Q: The target is an ArsR family transcriptional regulator from Alphaproteobacteria, or possibly one domain of it: MRQAVTQEELEEAAGMFAALADPARLKILLRLGPGEMSVSDLTDALGEKLTTVSARLKVLYGARLVGRMRRGKQVFYHLADDHVMALVASAVDHACEDH

The starting minibinder is: HETVVERLQRLAAETGSELAIISWMLANRAEQEGVDSPRAAEIAERLLELNAQGDPANEREIRRLQRELRRIIREHRAQ

This is the structural model for those sequences.
Amino acid sequence: MRQAVTQEELEEAAGMFAALADPARLKILLRLGPGEMSVSDLTDALGEKLTTVSARLKVLYGARLVGRMRRGKQVFYHLADDHVMALVASAVDHACEDH
Amino acid sequence: HETVVERLQRLAAETGSELAIISWMLANRAEQEGVDSPRAAEIAERLLELNAQGDPANEREIRRLQRELRRIIREHRAQ
């Protein structure tokens, strides 16, 4: 049974928070909360260029904040798990209370 | 049969509205944390109704209900 967090785990967690420290990337995570989206639908919803959205998704994927799957000719992104959804929800709730 | 929380989730996904997404996130959190409050259930239903109308005039009432649901969740955690 593990009793303590390793240095590697701390660095990984810090990397996840670093990926969250961007409003544009947070907006993507919020938009993915209710369900998965293709890259094309996400670009339409955000009103941004495909290359910009893809670059942000790459950062989130590398930080393990999102997963992806291929469905036919499209790639769909989703939040990695319920812990990510809870984290985003808590951050947004705290911000909404202060403003 | 689809719950209020599941209906809110589908609505948030279909519309992409931040008000709807936040409404769903709060109702889902109340459910996940086991909030057993008739008022919380009433708020979740009201949030579904108001968000489903898609009327910008509902924004103030939606935000008021969101604040109240946040308070109920916070109070439940303090137990």

All structures and outcomes here are computed predictions, with nothing measured in a lab.

What do the binder mutations Trp24Tyr and Asn28Trp do together, in its second helix?

A: They are predicted to be advantageous, and this design becomes the running best. Tyr24 keeps the old tryptophan's contacts with the target's Pro34 and Met85 but loses Gly33. Asn28 only grazed Met85, whereas Trp28 lies against the target's Asp82, Met85 and Ala86. The broad ring plausibly covers more surface, though the two mutations share the credit.

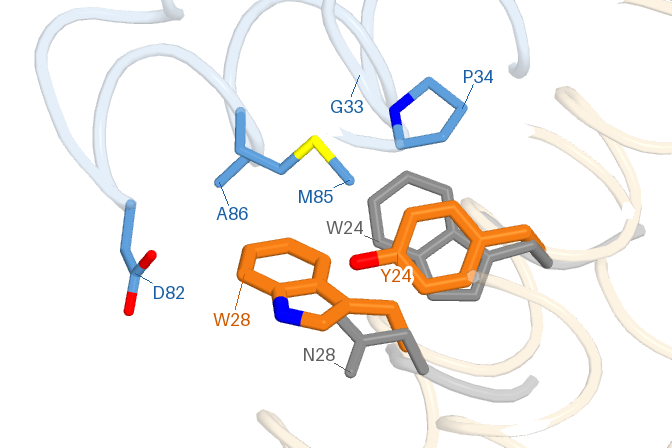
Trp24Tyr and Asn28Trp near the target's Pro34, Asp82, Met85 and Ala86, with old side chains gray, new ones orange and target residues blue. Here and below, any dashes link polar atoms that lie close in one sampled model; the description keeps to bonds found in a majority of the models.

Q: What about Gln9Glu in the first helix, with Ile21Leu in the second?

A: This pair is expected to hurt badly, and no reliable binding arrangement emerges. Gln9 hydrogen-bonded to the backbone of the target's Pro34, while Ile21 touched its Leu30, Arg31 and Pro34. Glutamate lacks glutamine's hydrogen-bond donor and leucine branches differently, so either could be responsible.

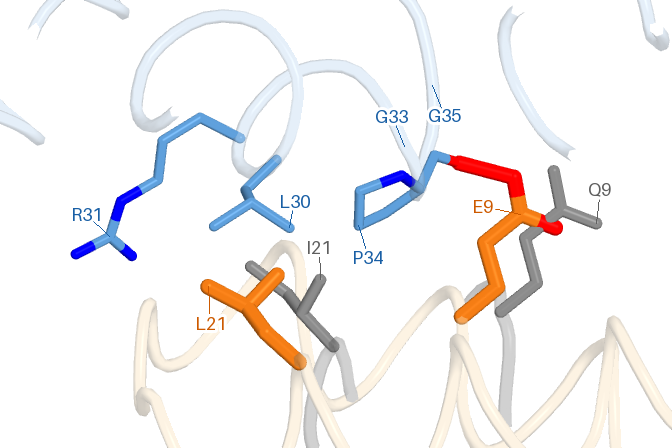
Gln9Glu and Ile21Leu near the target's Leu30, Arg31 and Pro34.

Q: And Met25Glu, in the second helix?

A: It is predicted to be severely damaging. Met25 rests against the target's Leu30, Met85, Val88 and Ala89, and glutamate keeps only Met85. A charged group is probably a poor match for this hydrophobic patch.

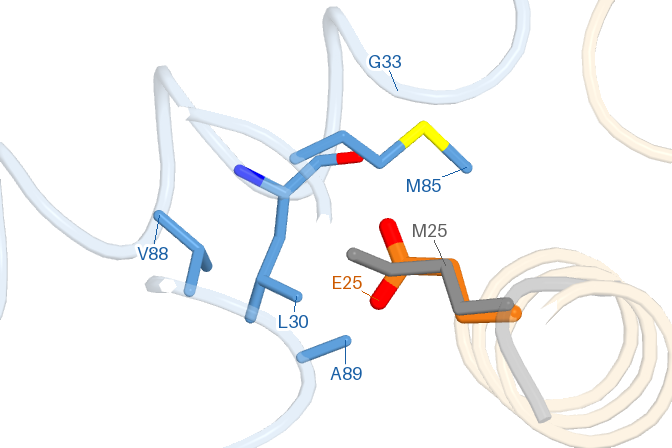
Met25Glu near the target's Leu30, Met85, Val88 and Ala89.

Q: How does Gln9Arg fare alongside Gln32Arg, in the second helix?

A: The design is expected to enhance affinity and takes over as the running best. Arg9 preserves glutamine's packing and backbone hydrogen bond at the target's Pro34. Gln32 had no lasting partner, but Arg32 reaches the target's Asp82, whose negative charge may suit it. Either arginine could supply the gain.

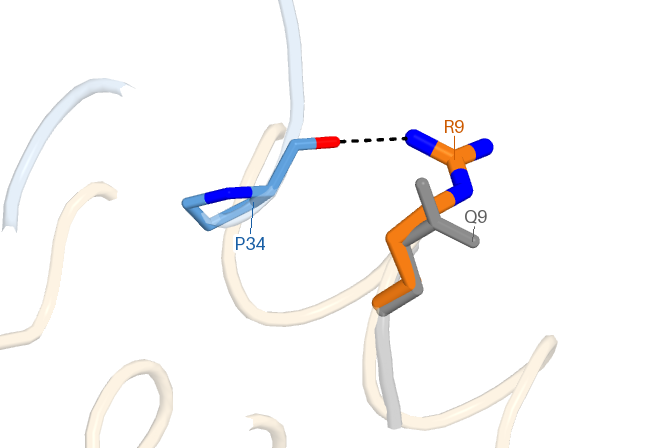
Gln9Arg beside the target's Pro34.

Q: What happens with Ala12Ile, in the first helix, and Met25Leu?

A: A large drop in affinity is expected, and the binder cannot be placed with confidence. Ala12 sat against the target's Pro34, where isoleucine may be too bulky. Leucine is hydrophobic but may lack Met25's reach across the patch around the target's Leu30 and Val88. The two effects cannot be separated.

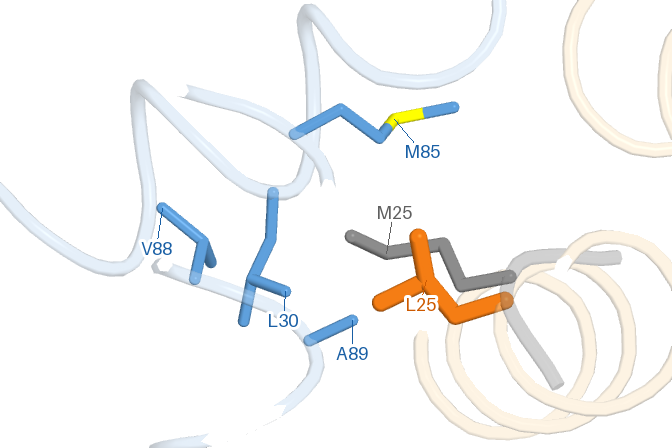
Met25Leu near the target's Leu30, Met85, Val88 and Ala89.

Q: What of Arg67His and Arg70Asn, in the fourth helix?

A: These are predicted to be damaging, so neither is kept. Arg67 merely brushed the target's His99, and His67 leans on its Glu97. Arg70 touched the target's Cys96 and formed a salt bridge with Asp93; Asn70 loses Cys96 and replaces the bridge with a hydrogen bond. The binder's Arg29 also loses its bridge to Asp93, so weaker charge pairing is a likely cause.

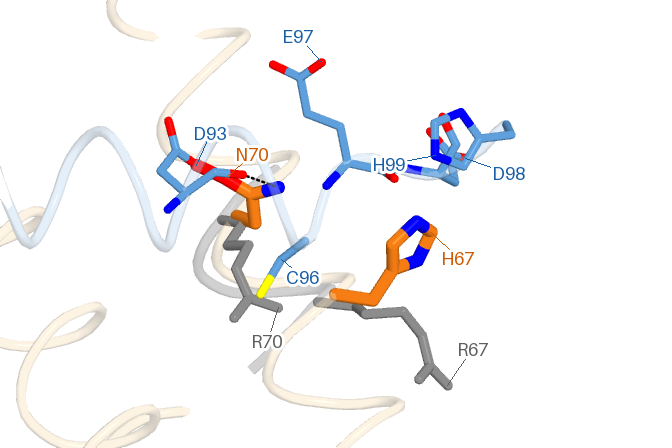
Arg67His and Arg70Asn near the target's Asp93, Cys96, Glu97 and His99.

Q: What does Met25Trp do?

A: It is expected to help, and it joins the running best. Tryptophan retains methionine's contacts with the target's Leu30, Met85, Val88 and Ala89, adds Gly33 and Leu79, and hydrogen-bonds to the Leu30 backbone. The indole appears to fill the patch more fully while offering a donor that methionine lacks. Elsewhere, the backbone of the binder's Gly16 gains a hydrogen bond to the target's Arg31, while Ile21 slips off Leu30.

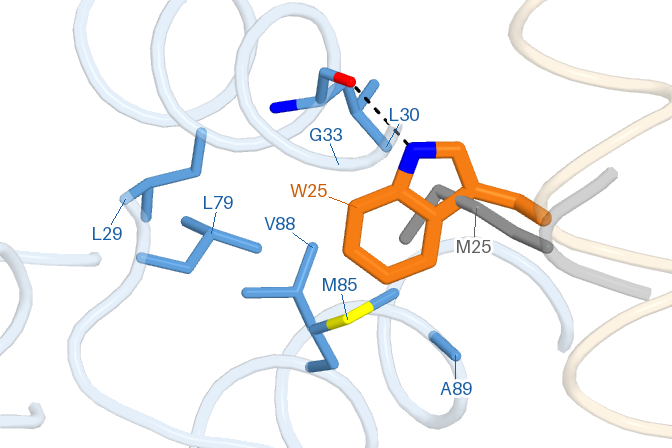
Met25Trp among the target's Leu30, Gly33, Leu79, Met85 and Val88.

Q: How about Arg29Gln in the second helix, with Ser37Asn in a loop?

A: The pair is predicted to be tolerated, with no clear change, and the running best stays. Arg29 touched the target's Ala89 and formed a salt bridge with Asp93, while Gln29 hardly reaches either. The binder's Arg70 loses its bridge too, but Arg77 pairs with Asp93 instead, which may compensate. Neither residue at position 37 has a stable target contact.

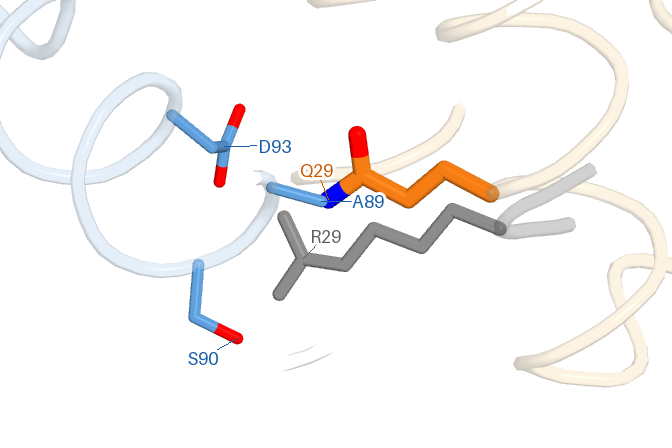
Arg29Gln near the target's Ala89, Ser90 and Asp93.

Q: And Trp25Tyr together with Pro38Glu, in the third helix?

A: They are expected to reduce affinity and are left behind. Tyr25 hydrogen-bonds to the backbone of the target's Leu29 and Leu30 and keeps most of tryptophan's packing, but misses Leu79. The bond from the binder's Gly16 to the target's Arg31 also goes, though Ala13 forms one instead. The smaller ring may fill the patch less well. Position 38 makes no lasting contact either way, but replacing proline could affect the binder's own structure.

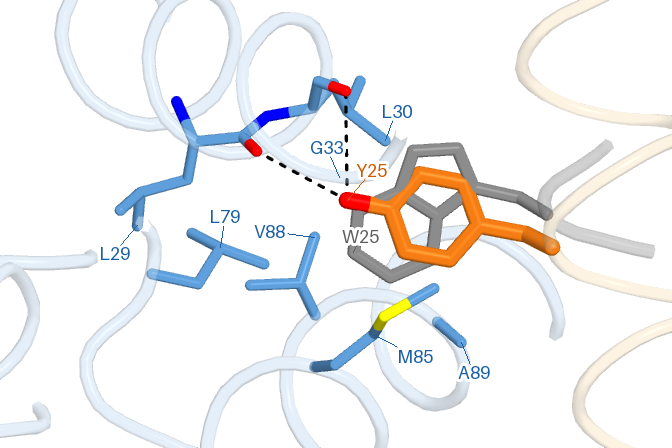
Trp25Tyr near the target's Leu29, Leu30, Leu79 and Met85.

Q: What comes of Ala12Gly with Arg70His?

A: The combination is predicted to be highly damaging. Gly12 nearly loses alanine's contact with the target's Pro34, and glycine tends to destabilize helices. His70 trades arginine's salt bridge with the target's Asp93 for a hydrogen bond and leaves Cys96. The binder's Arg77 again pairs with Asp93, so the loss may involve packing as well as charge.

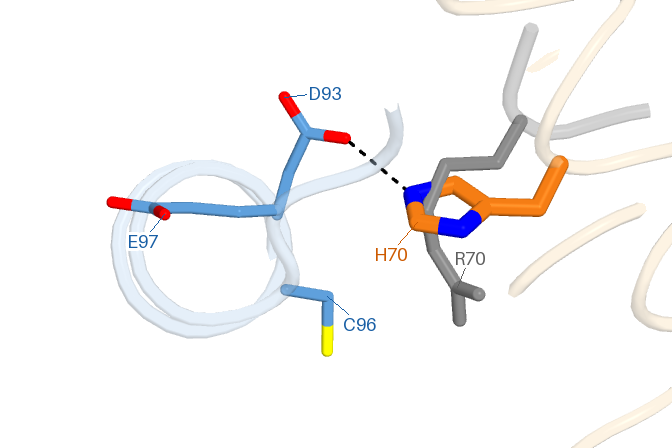
Arg70His near the target's Asp93, Cys96 and Glu97.

Q: What about Tyr24Leu alone?

A: Affinity is expected to fall sharply. Tyrosine spans the target's Gly33, Pro34 and Met85, whereas leucine touches only Pro34. The hydrogen bond from the binder's Arg9 also shifts from the Pro34 backbone to Gly33. Leucine probably lacks the length and flat face needed to cover this surface.

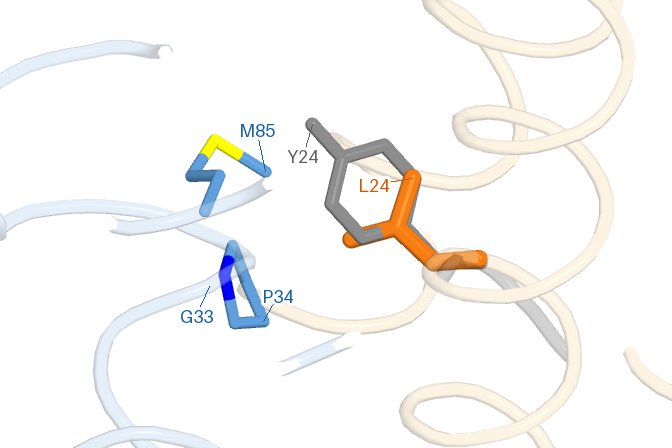
Tyr24Leu near the target's Gly33, Pro34 and Met85.

Q: And Arg32Ser?

A: This is predicted to be tolerated, making little difference, and Arg32 stays in the running best. Arginine now lies against the target's Ala86, and serine gives that up without finding another partner. The contact seems dispensable, hinting that Arg9 mattered more when the two arginines arrived, although the interface has changed since.

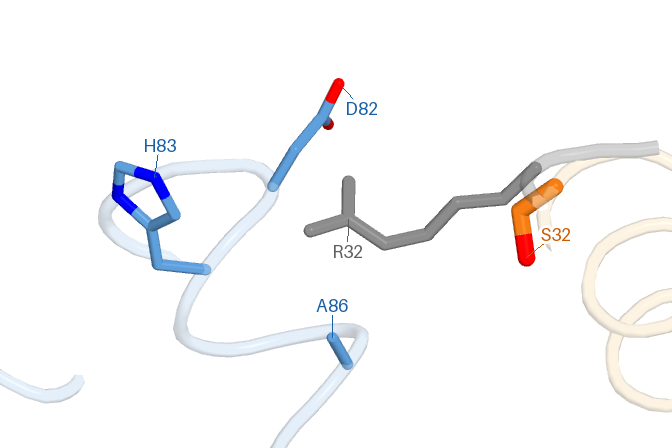
Arg32Ser near the target's Asp82, His83 and Ala86.

Q: How do Ile21Val and Tyr24Ile fare?

A: They are expected to hurt greatly, leaving no dependable model of the complex. Ile21 covered the target's Arg31 and Pro34, and Tyr24 its Gly33, Pro34 and Met85. Both replacements are smaller and may leave gaps around Pro34. Given the leucine result, losing the ring at position 24 could suffice.

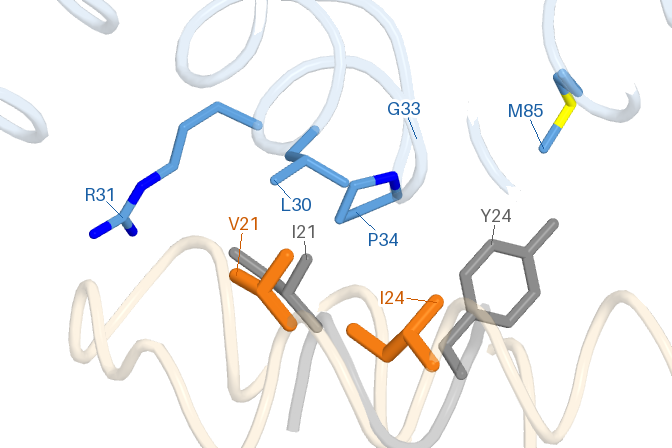
Ile21Val and Tyr24Ile near the target's Arg31, Gly33, Pro34 and Met85.

Q: What does Tyr24Trp do, restoring the starting residue?

A: The reversal is predicted to be strongly damaging. Tryptophan touches the same target residues as tyrosine, Gly33, Pro34 and Met85, so the contacts do not explain it. One possibility is crowding, now that the binder also has tryptophans at positions 25 and 28.

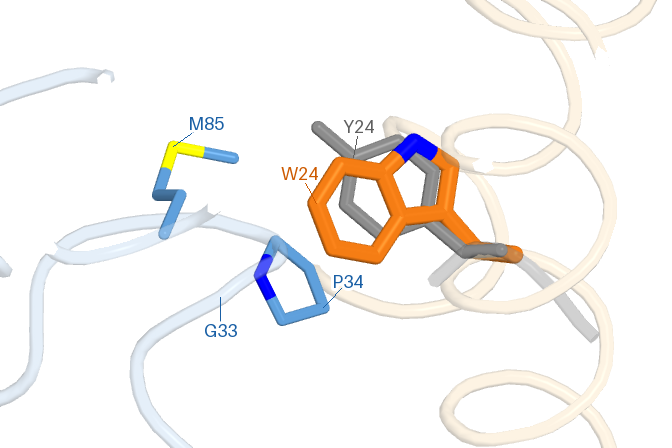
Tyr24Trp near the target's Gly33, Pro34 and Met85.

Q: What about Arg9Asn with Arg29Lys?

A: The pair is expected to reduce affinity drastically, and the binder's placement becomes uncertain. Arg9 hydrogen-bonded to the backbone of the target's Pro34, and Arg29 paired with its Asp93. Lysine keeps the charge, and glutamine was tolerated at position 29, so suspicion falls on Asn9, which may be too short to reach. That remains an inference.

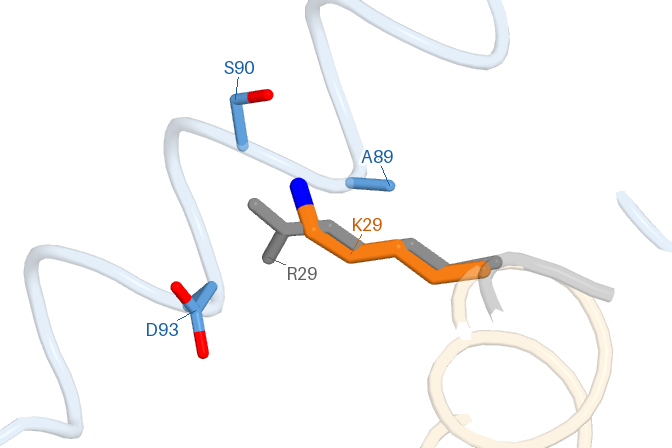
Arg29Lys near the target's Ala89, Ser90 and Asp93.

Q: And Trp25Met with Trp28Tyr?

A: Together they are predicted to be very damaging, and neither is kept. Met25 loses tryptophan's hydrogen bond to the target's Leu30 and its contacts with Gly33, Leu79 and Val88. Tyr28 hydrogen-bonds to the target's Asp82 and still touches Met85, but leaves Ala86. Methionine was already the poorer choice at position 25, so tyrosine's share is unclear.

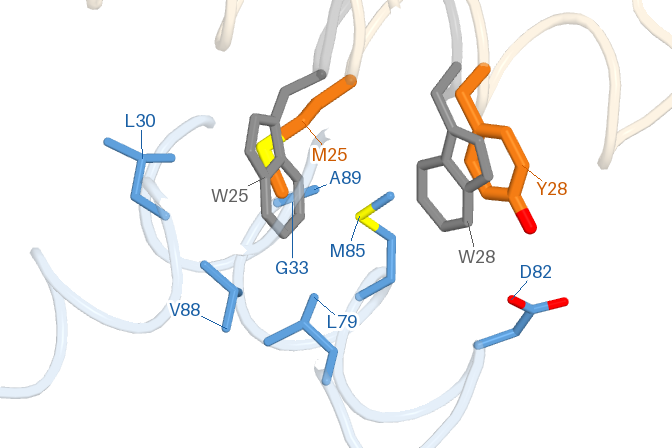
Trp25Met and Trp28Tyr near the target's Leu30, Leu79, Asp82, Met85 and Val88.

Q: Which design is best overall?

A: The one carrying Gln9Arg, Trp24Tyr, Met25Trp, Asn28Trp and Gln32Arg is predicted to bind far better than the start, with a confidently modelled interface. Its sequence is: HETVVERLRRLAAETGSELAIISYWLAWRAEREGVDSPRAAEIAERLLELNAQGDPANEREIRRLQRELRRIIREHRAQ

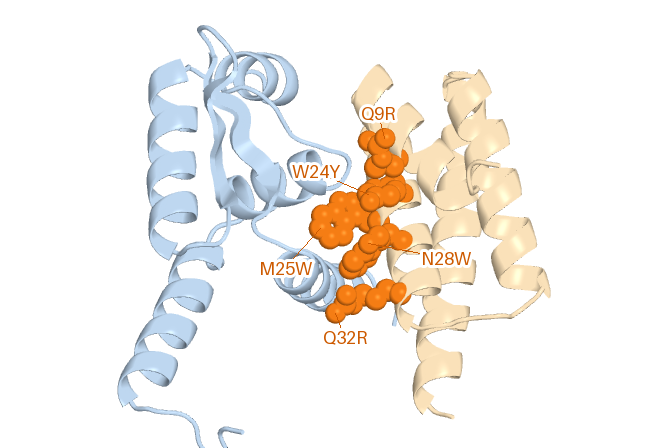
The final complex, with the target pale blue, the binder pale orange and side chains that differ from the start as orange spheres.

Q: What does this target want from a binder?

A: The predictions favor an aromatic cluster on the binder's second helix. Position 25 does best with tryptophan, which fills the patch around the target's Leu30, Leu79, Met85 and Val88 and bonds to its backbone. Position 24 prefers tyrosine across Gly33, Pro34 and Met85. Tryptophan at position 28 covers Asp82, Met85 and Ala86, though its benefit is never isolated.

Around the target's Pro34, the favored binder has a long hydrogen-bond donor such as arginine at position 9, alanine at 12 and isoleucine at 21. It also offers positive charge to the target's Asp93, with Arg70 apparently harder to replace than Arg29. These preferences rest on paired mutations and are less certain. Position 32 is more forgiving.

The predictions argue against negative charge at position 25, and against either an aliphatic side chain or, within this cluster, tryptophan at position 24.